The target is a lysine-tRNA ligase protein, or possibly one domain of it: MNRISVSSSNIRSIGYDPDSETLEIEFHSGGIYQYFGVPSNVYDALMSASSHGGFFAANVKDNYRWQKIL

The starting antibody Fv, numbered sequentially along each chain, is: VH: EVQLLESGGGLVQPGGSLRLSCAASGFTFSKYEMSWVRQAPGKGLEWVSSITRRGRSTYYADSVKGRFTISRDNSKNTLYLQMNSLRAEDTAVYYCARFLLIYGIGITYMDVWGQGTTVTVSS VL: QAVLTQPASLSASPGASASLTCTLRSGISDPIGATYWYQQKPGSPPQYLLRYKSDSDKQQGSGVPSRFSGSKDASANAGILLISGLQSEDEADYYCMIFHKINYVFGGGTKLTVL

Predicted complex (target, then binder):
Amino acid sequence: MNRISVSSSNIRSIGYDPDSETLEIEFHSGGIYQYFGVPSNVYDALMSASSHGGFFAANVKDNYRWQKIL
Amino acid sequence: EVQLLESGGGLVQPGGSLRLSCAASGFTFSKYEMSWVRQAPGKGLEWVSSITRRGRSTYYADSVKGRFTISRDNSKNTLYLQMNSLRAEDTAVYYCARFLLIYGIGITYMDVWGQGTTVTVSS
Amino acid sequence: QAVLTQPASLSASPGASASLTCTLRSGISDPIGATYWYQQKPGSPPQYLLRYKSDSDKQQGSGVPSRFSGSKDASANAGILLISGLQSEDEADYYCMIFHKINYVFGGGTKLTVL
């Protein structure tokens, strides 16, 4: 999945596939995770947030099933 | 030419129901998230509801949650809004809008709007 | 409760600049993120102008003149639409939109008069 680099202490890049509703997060620590069933408004809000890491922790991390892909 | 055309507005009593339709043309409807945005007379814009391109997820403003249902039929290039338990504060022009996702830069905005259909809720 | 506030009206002369503010008031420590701007002329639906989150994270709408630009006043927790070189056709209602939590929130709009 194509990802966009973001300014964040924890997150390196973020990608989204609107057809599968899959959010993909690459962390600066090197891990890449996919979050499933993430509606597009959650992705839009994440990309618009003043803190990408803060939004992720509050609204994504524990709210969607996920897998680590790298 | 990309076009959105709303229909189904009208006068209805409080507690009544209406179904709005939005006919899309000039683009591949199934590739776009869609929304409804309303504007009360002399007032500002209020987002009402959105639906993902395949209809897997729907989301609503708190003011309409439980009363309104957004849906789409991609085979007919049509977006719908079922409005139940209508109240006077639902009186507005209802716009159908298309979201454009600029994937390479991760920006989403409402790039195409219809002309609107008017809903009036009064006794 | 989150409140997104715009001045109801603003007037400026042709050729001058107008600075339209969009202020987020909510709970403690709720910094405003990206601000989206829409223009609406009488009898017409809104049209997208631009998005601004930072100087490195901004986007101009297709065909939108460069005299429209965005900024942010962090101390006021506000997004700003700047319109320079005002023209008579800039007379319109201007709405800001943000995400608050996961919802789209519009401001009340500013009627810009060019006289």
């Amino acid at each position: 999945m194509n990802r966009i680099s973001v300014s964040s202490s924890n997150i390196r890049s973020i990608g989204y596939d609107p057809d599968s509703e899959t959010l993909e997060i690459e962390f600066h620590s090197g891990g890449i995770y996919q979050y499933f069933g993430v509606p597009s408004n959650v992705y839009d809000a994440l990309m618009s947030a003043s803190s990408h890491g803060g939004f992720f922790a509050a609204n994504v991390k524990d709210n969607y099933r996920w897998q680590k892909i790298l | 030419e990309v076009q959105l055309l709303e229909s189904g507005g009208g006068l209805v009593q409080p507690g009544g129901s209406l179904r709005l339709s939005c006919a899309a043309s000039g683009f591949t409807f199934s590739k776009y998230e869609m929304s409804w945005v309303r504007q009360a007379p002399g007032k500002g814009l209020e987002w009402v509801s959105s639906i993902t391109r395949r209809g897997r997820s729907t989301y609503y403003a708190d003011s309409v949650k439980g009363r309104f249902t957004i849906s789409r039929d991609n085979s007919k290039n049509t977006l719908y809004l079922q409005m139940n338990s209508l109240r006077a504060e639902d009186t507005a022009v209802y716009y159908c809008a298309r979201f454009l996702l600029i994937y390479g830069i991760g920006i989403t905005y409402m790039d195409v709007w219809g002309q609107g259909t008017t809903v009036t809720v009064s006794s | 409760q989150a409140v997104l506030t715009q001045p109801a009206s603003l007037s400026a002369s042709p050729g001058a600049s107008a600075s339209l503010t969009c202020t987020l008031r909510s709970g403690i420590s709720d910094p405003i993120g990206a601000t989206y701007w829409y223009q609406q002329k009488p009898g017409s639906p809104p049209q997208y102008l631009l998005r601004y989150k930072s100087d490195s994270d901004k986007q101009q709408g297709s065909g939108v003149p460069s005299r429209f630009s965005g900024s942010k006043d962090a101390s006021a927790n506000a997004g700003i639409l700047l319109i320079s070189g005002l023209q008579s056709e800039d007379e319109a209602d201007y709405y800001c939109m943000i995400f608050h939590k996961i919802n789209y929130v519009f401001g009340g709009g500013t009627k810009l008069t060019v006289l």

Every structure and binding outcome here is a model's prediction, not a measurement.

## Variant 1

What does heavy-chain Thr108→Tyr do to the starting design?

It is expected to reduce affinity sharply. The threonine, in CDR-H3, rests against target Asp44 and hydrogen-bonds to it. With tyrosine, the antibody cannot be placed reliably on the target. The larger side chain may fit poorly among its present neighbours, but there are no new contacts to confirm this.

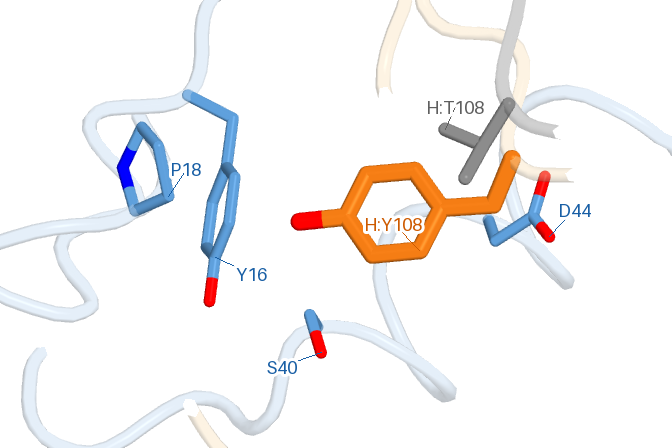
Heavy-chain Thr108→Tyr, with the old side chain gray, the new one orange, and target Tyr16, Pro18, Ser40 and Asp44 blue. Dashes in these pictures mark polar contacts in a single prediction; the description keeps to bonds found in a majority of the models.

## Variant 2

How do light-chain Ile32→Val and Gly33→Asp fare together?

The pair is expected to hurt badly. In CDR-L1, Ile32 grazes target Ser50, while Gly33 lies lightly against target Ser48, Ala49 and Ser50. The variant has no dependable bound structure. Aspartate could crowd this stretch or restrict a loop that needs glycine's flexibility, though either swap could be responsible.

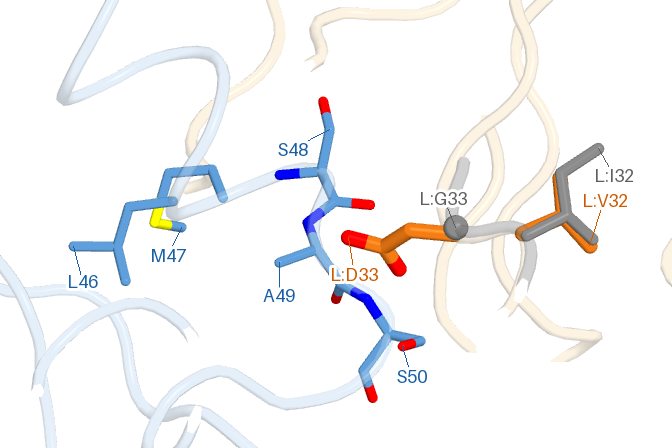
Light-chain Ile32→Val and Gly33→Asp, overlaid on the earlier pose beside target Leu46 through Ser50.

## Variant 3

What happens with heavy-chain Thr108→Lys?

This swap is expected to reduce affinity. Lysine could in principle replace threonine's hydrogen bond to target Asp44 with a salt bridge, but the modelled complex is too uncertain to show one. A nearby opposite charge is apparently not enough.

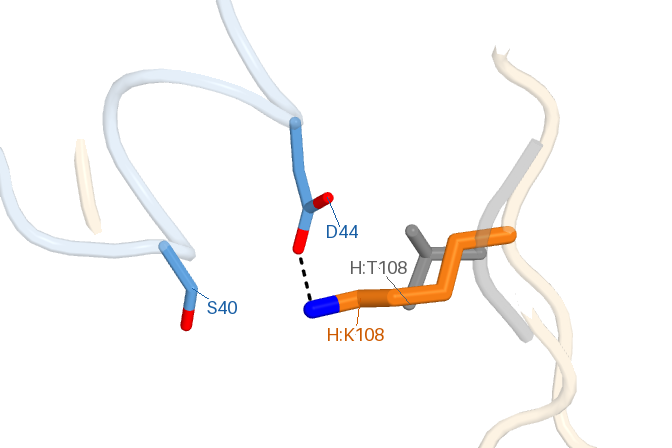
Heavy-chain Thr108→Lys near target Ser40 and Asp44.

## Variant 4

What follows from combining heavy-chain Arg56→Gly and Tyr103→Arg?

A large loss of affinity is expected. Arg56 in CDR-H2 only skims target Asp19, Ser20 and Glu21, and Tyr103 in CDR-H3 skims target Ile4 and Tyr16. The variant's placement is unresolved, and these faint contacts explain neither the size of the loss nor which swap causes it.

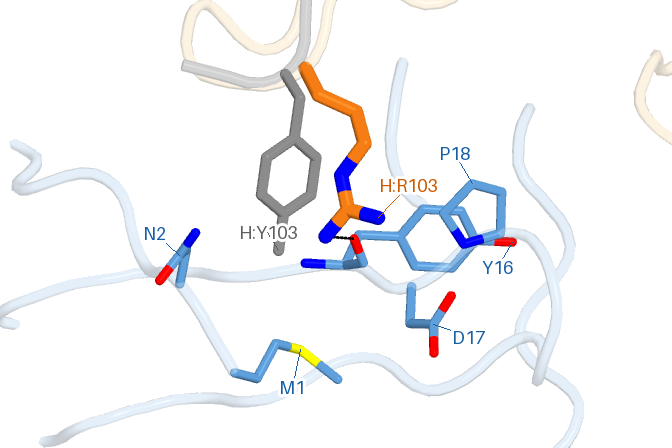
Heavy-chain Tyr103→Arg with target Met1, Asn2, Tyr16, Asp17 and Pro18.

## Variant 5

Does heavy-chain Ile105→Thr help or hurt?

It is expected to hurt. This CDR-H3 isoleucine just reaches target Ile4, and the shorter, more polar threonine leaves the binding arrangement in doubt. Reach may matter here, although so light a contact is thin evidence.

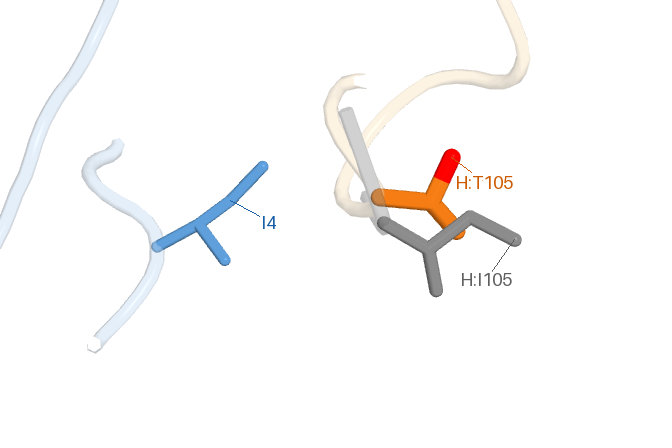
Heavy-chain Ile105→Thr beside target Ile4.

## Variant 6

What is the effect of light-chain Arg51→Thr, in the framework?

The swap is expected to reduce affinity greatly. Although outside the CDRs, the arginine hydrogen-bonds to the backbone of target Met47. No trustworthy complex emerges with threonine, which is probably too short to span that gap.

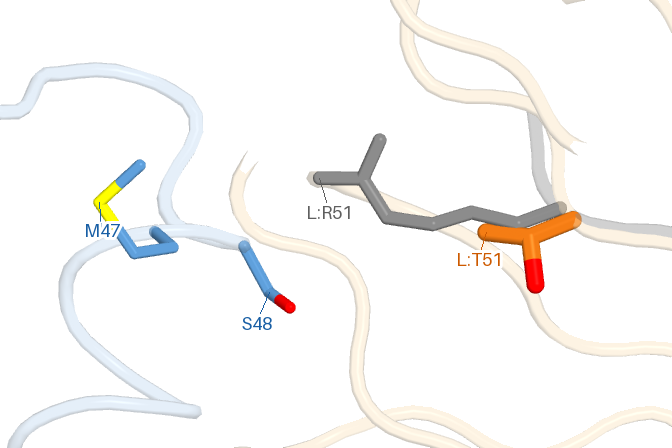
Light-chain Arg51→Thr, overlaid on the earlier pose with target Met47 and Ser48.

## Variant 7

How does the design respond to heavy-chain Arg54→Asp?

Reversing this charge is expected to hurt severely. Arg54 in CDR-H2 forms a salt bridge with target Asp19. The variant cannot be positioned with confidence, but repulsion is a reasonable inference, since it would bring an acid toward target Asp19 and nearby Glu21.

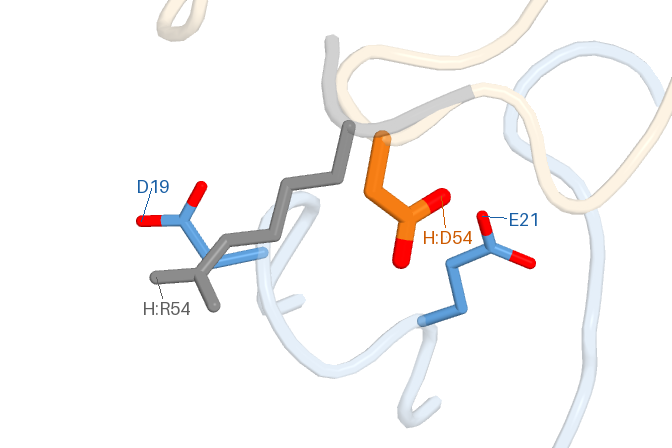
Heavy-chain Arg54→Asp, overlaid on the earlier pose with target Asp19 and Glu21.

## Variant 8

What comes of heavy-chain Ile105→Arg?

It is expected to enhance affinity, and this becomes the best design so far. Arginine brushes target Ile4 just as isoleucine does, so the contacts do not explain the gain. A long side chain with a charged tip may simply suit a partly exposed spot at the interface's edge.

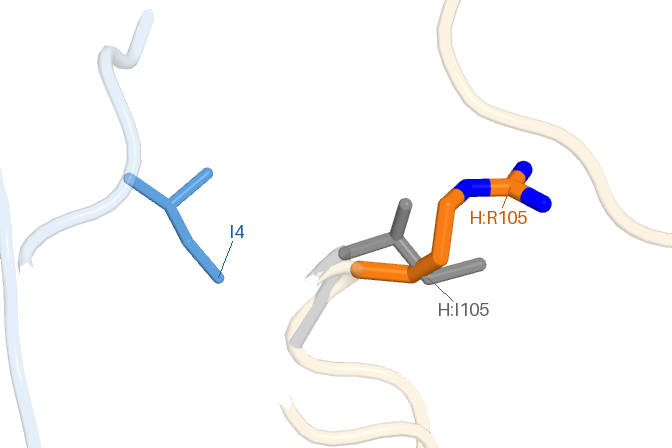
Heavy-chain Ile105→Arg next to target Ile4.

## Variant 9

With heavy-chain Arg105 in place, what does light-chain Ile32→Thr do?

Predicted affinity falls steeply. The isoleucine has only a glancing contact with target Ser50, and the threonine variant settles into no convincing orientation. Perhaps this hydrophobic side chain supports the shape of CDR-L1, a role that its target contacts would not reveal.

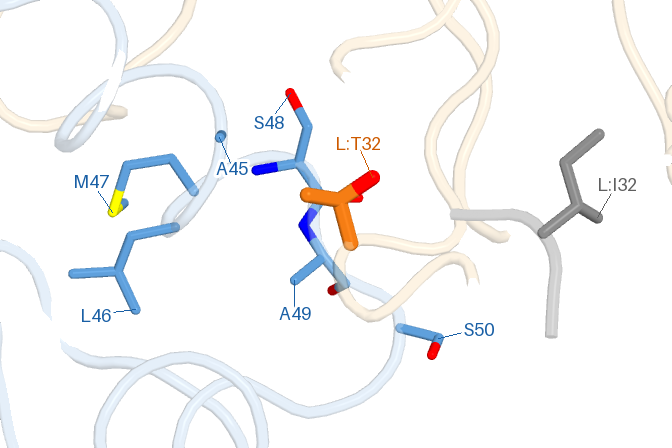
Light-chain Ile32→Thr, overlaid on the earlier pose along target Ala45 through Ser50.

## Variant 10

What if light-chain Phe99→Leu and Ile102→Leu are made together?

These CDR-L3 swaps are expected to help, and both are carried forward. Leu99 keeps phenylalanine's packing against target Asp44 and Ala45 but gives up Ser48. Leu102, like isoleucine, hydrogen-bonds through its backbone to target Asn41 and nestles against Val42 and Phe55.

Elsewhere, heavy-chain Arg54 loses its salt bridge to target Asp19. A gain despite these losses suggests a more comfortable fit, though this comparison cannot divide the credit.

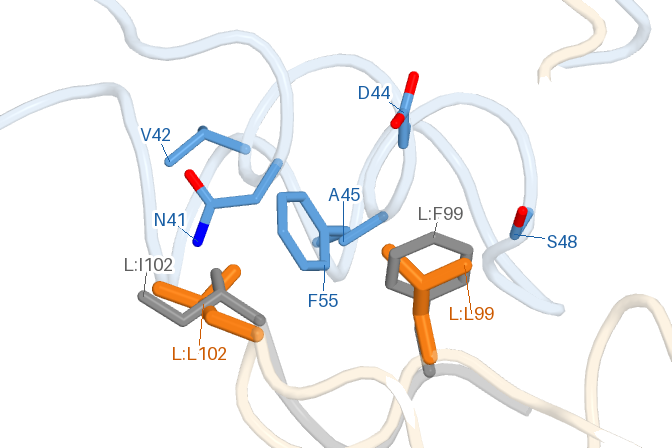
Light-chain Phe99→Leu and Ile102→Leu with target Asn41, Val42, Asp44, Ala45, Ser48 and Phe55.

## Variant 11

How does light-chain Pro31→Asp compare with the best design so far?

It is expected to hurt considerably. The proline in CDR-L1 lies just within reach of target Ser50, and with aspartate the antibody's position becomes uncertain. Because proline constrains the backbone, replacing it may loosen the loop, although the added charge could also matter.

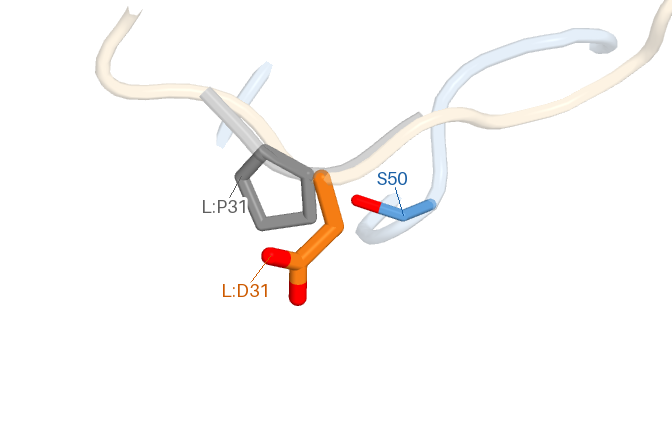
Light-chain Pro31→Asp near target Ser50.

## Variant 12

What does heavy-chain Leu101→Phe change?

This swap is expected to enhance affinity and joins the best design so far. Leucine at this CDR-H3 position makes only marginal contact with target Pro18 and Tyr43, whereas phenylalanine packs against both. Its broad, flat ring plausibly covers their nonpolar surfaces better.

The backbone of heavy-chain Gly106 also gains a hydrogen bond to target Tyr43, and heavy-chain Glu33 no longer sits close to the like charge of target Asp44. These changes appear to outweigh the loss of heavy-chain Arg54's packing against target Asp19 and heavy-chain Tyr59's hydrogen bond to target Ser40.

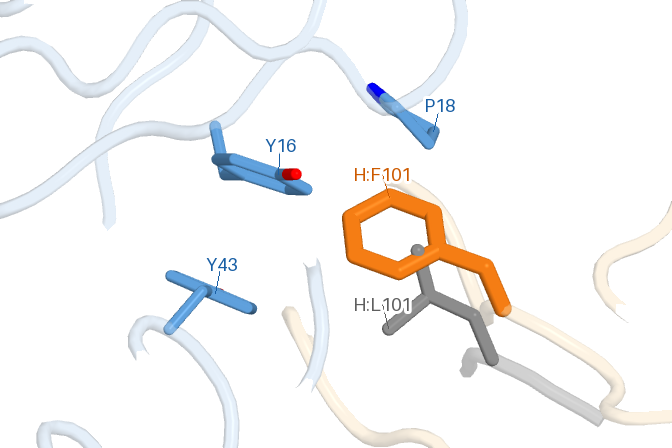
Heavy-chain Leu101→Phe among target Tyr16, Pro18 and Tyr43.

## Variant 13

What happens when light-chain Leu99→Phe restores the original residue?

The reversal is expected to reduce affinity markedly. Phenylalanine retains the contacts with target Asp44 and Ala45 and regains Ser48, while heavy-chain Tyr59 adds a hydrogen bond to the backbone of target Ser40. The added contacts do not account for a loss. Still, this single swap shows that leucine is preferred in the present design, possibly because the ring is too bulky against the target helix.

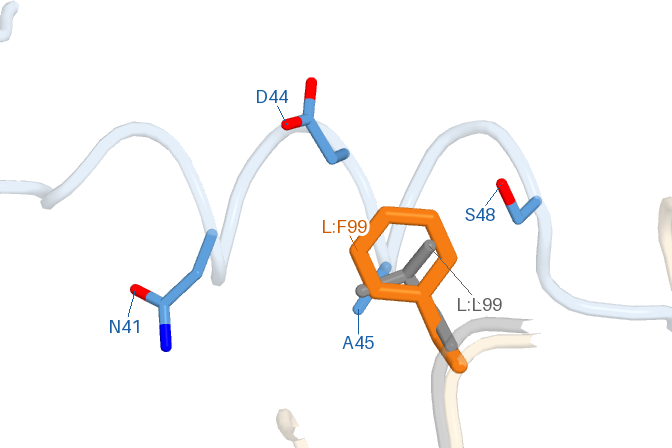
Light-chain Leu99→Phe facing target Asn41, Asp44, Ala45 and Ser48.

## Variant 14

How do heavy-chain Gly104→Ser and Thr108→Tyr perform as a pair?

Together they are expected to help, and both are kept. Ser104, like glycine, hardly meets target Ile4. Tyr108 gives up threonine's hydrogen bond to target Asp44 but spreads across Ser40, Tyr43 and Asp44. Light-chain Tyr36 gains a hydrogen bond to that aspartate, perhaps compensating, while light-chain Tyr104 stops packing against target Asn41.

The same Thr108→Tyr swap is expected to hurt badly in the starting design. Its effect therefore seems to depend on Ser104, the swaps adopted in between, or both.

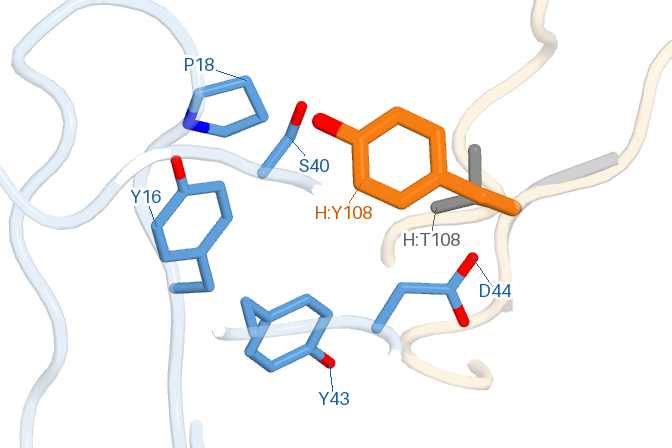
Heavy-chain Thr108→Tyr with target Tyr16, Pro18, Ser40, Tyr43 and Asp44.

## Variant 15

What results from heavy-chain Arg54→Tyr with Arg105→Phe?

The combination is expected to reduce affinity. Tyr54 turns a now faint contact with target Asp19 into packing and a hydrogen bond, and Phe105 stays as peripheral to target Ile4 as arginine. Light-chain Leu99 gains contact with target Ser48, but heavy-chain Thr52 loses its hydrogen bond to target Glu21. That loss, or the removal of positive charge facing an acidic surface, may outweigh the gains. Neither swap can be blamed alone.

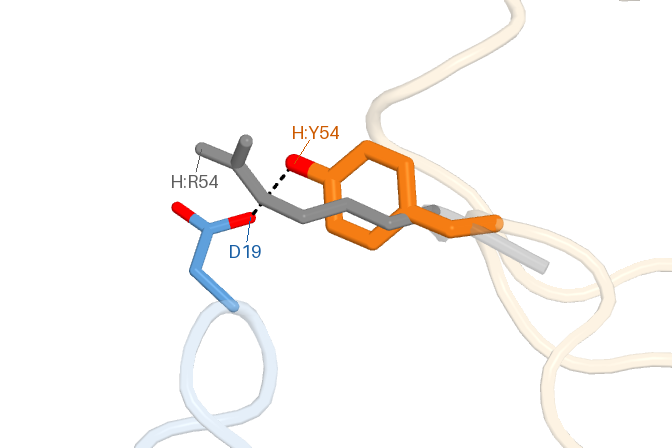
Heavy-chain Arg54→Tyr beside target Asp19.

## Variant 16

How does heavy-chain Thr52→Ser affect the design?

Affinity is expected to stay about the same, so threonine remains. Serine keeps this CDR-H2 position's hydrogen bond to target Glu21 but loses the packing against it. Meanwhile, heavy-chain Tyr103 gains a backbone hydrogen bond to target Asn2, and heavy-chain Tyr108 reaches target Tyr16. The shared hydroxyl seems to matter more than threonine's methyl group.

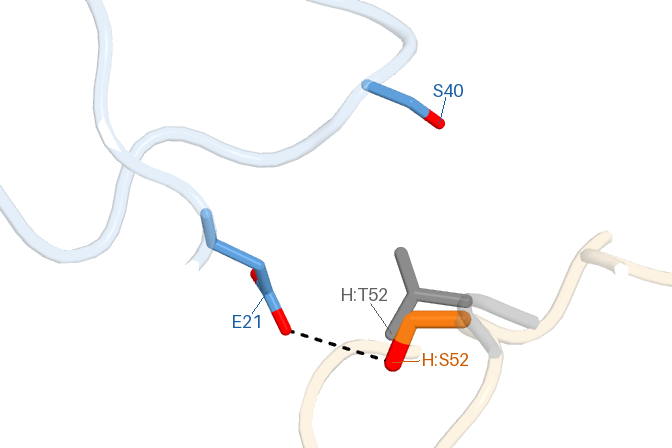
Heavy-chain Thr52→Ser with target Glu21 and Ser40.

## Variant 17

What do light-chain Leu99→Asn and Leu102→Ser do together?

They are expected to hurt greatly. Asn99 still lies against target Asp44 and Ala45, and adds hydrogen bonds to Asp44 and the Asn41 backbone. Ser102 keeps its backbone bond to target Asn41 and contacts Asn41 and Val42, but loses Phe55. Light-chain Tyr104 also regains contact with target Asn41.

Polar groups must shed water to form interface hydrogen bonds, so the new bonds may repay little of the hydrophobic contact lost with the leucines.

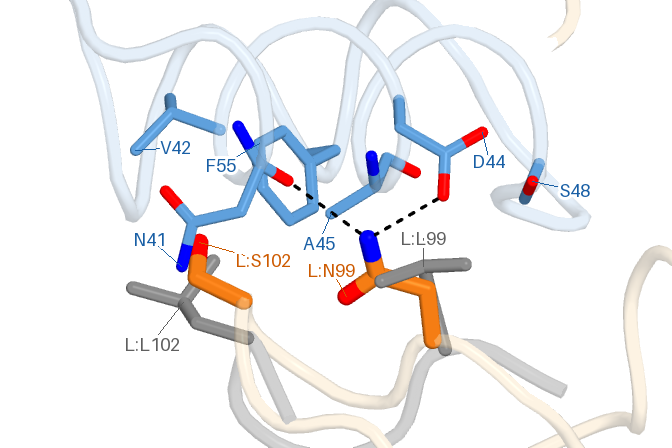
Light-chain Leu99→Asn and Leu102→Ser with target Asn41, Val42, Asp44, Ala45, Ser48 and Phe55.

## Variant 18

Where does heavy-chain Arg53→Tyr leave the design?

A large drop in affinity is expected. This CDR-H2 arginine leans on target Pro18 and forms a salt bridge with Asp19. Tyrosine touches both and hydrogen-bonds to the Asp19 backbone, but cannot pair with its charge. New hydrogen bonds from heavy-chain Tyr59 to the target Ser40 backbone, and from the heavy-chain Tyr103 backbone to target Asn2, apparently cannot replace the salt bridge.

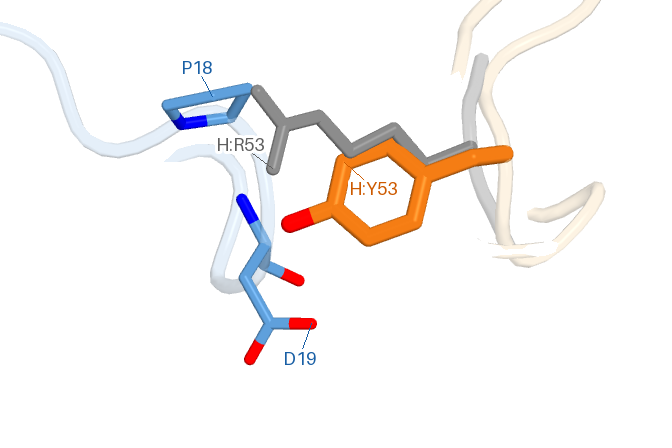
Heavy-chain Arg53→Tyr next to target Pro18 and Asp19.

## The resulting design

The best design overall is variant 14, which is expected to bind far better than the start. It carries heavy-chain Leu101→Phe, Gly104→Ser, Ile105→Arg and Thr108→Tyr, with light-chain Phe99→Leu and Ile102→Leu.

Its sequence is: VH: EVQLLESGGGLVQPGGSLRLSCAASGFTFSKYEMSWVRQAPGKGLEWVSSITRRGRSTYYADSVKGRFTISRDNSKNTLYLQMNSLRAEDTAVYYCARFLFIYSRGIYYMDVWGQGTTVTVSS VL: QAVLTQPASLSASPGASASLTCTLRSGISDPIGATYWYQQKPGSPPQYLLRYKSDSDKQQGSGVPSRFSGSKDASANAGILLISGLQSEDEADYYCMILHKLNYVFGGGTKLTVL

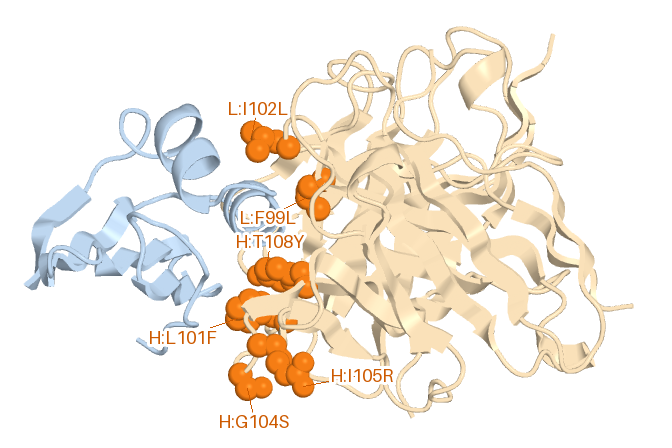
The whole final complex, with the target pale blue, the binder pale orange and side chains that differ from the start as orange spheres.

## What this target wants

At the target's acidic Asp19 and Glu21, the predictions favor a positive charge at heavy-chain 53 and small hydroxyl side chains at 52 and 57. Over target Tyr16, Pro18 and Tyr43, they favor aromatic packing from heavy-chain Phe101. Heavy-chain Tyr108 extends that packing to target Ser40 and Asp44, but is favored only alongside the other retained swaps. Arginine is preferred at heavy-chain 105, for unclear reasons.

Along the target's helical face, the predictions favor medium-sized hydrophobic side chains, with light-chain Leu99 against target Asp44 and Ala45, and light-chain Leu102 against target Val42 and Phe55. Hydrogen bonds from heavy-chain Glu33 and Tyr59 and light-chain Tyr36, Arg51, Lys53 and Tyr104 surround this packing.

The predictions argue against an acid at heavy-chain 54, giving up heavy-chain Arg53 or light-chain Arg51, restoring phenylalanine at light-chain 99, and making both CDR-L3 leucines polar. They also favor leaving light-chain Pro31, Ile32 and Gly33 intact, however modest that stretch's contacts look.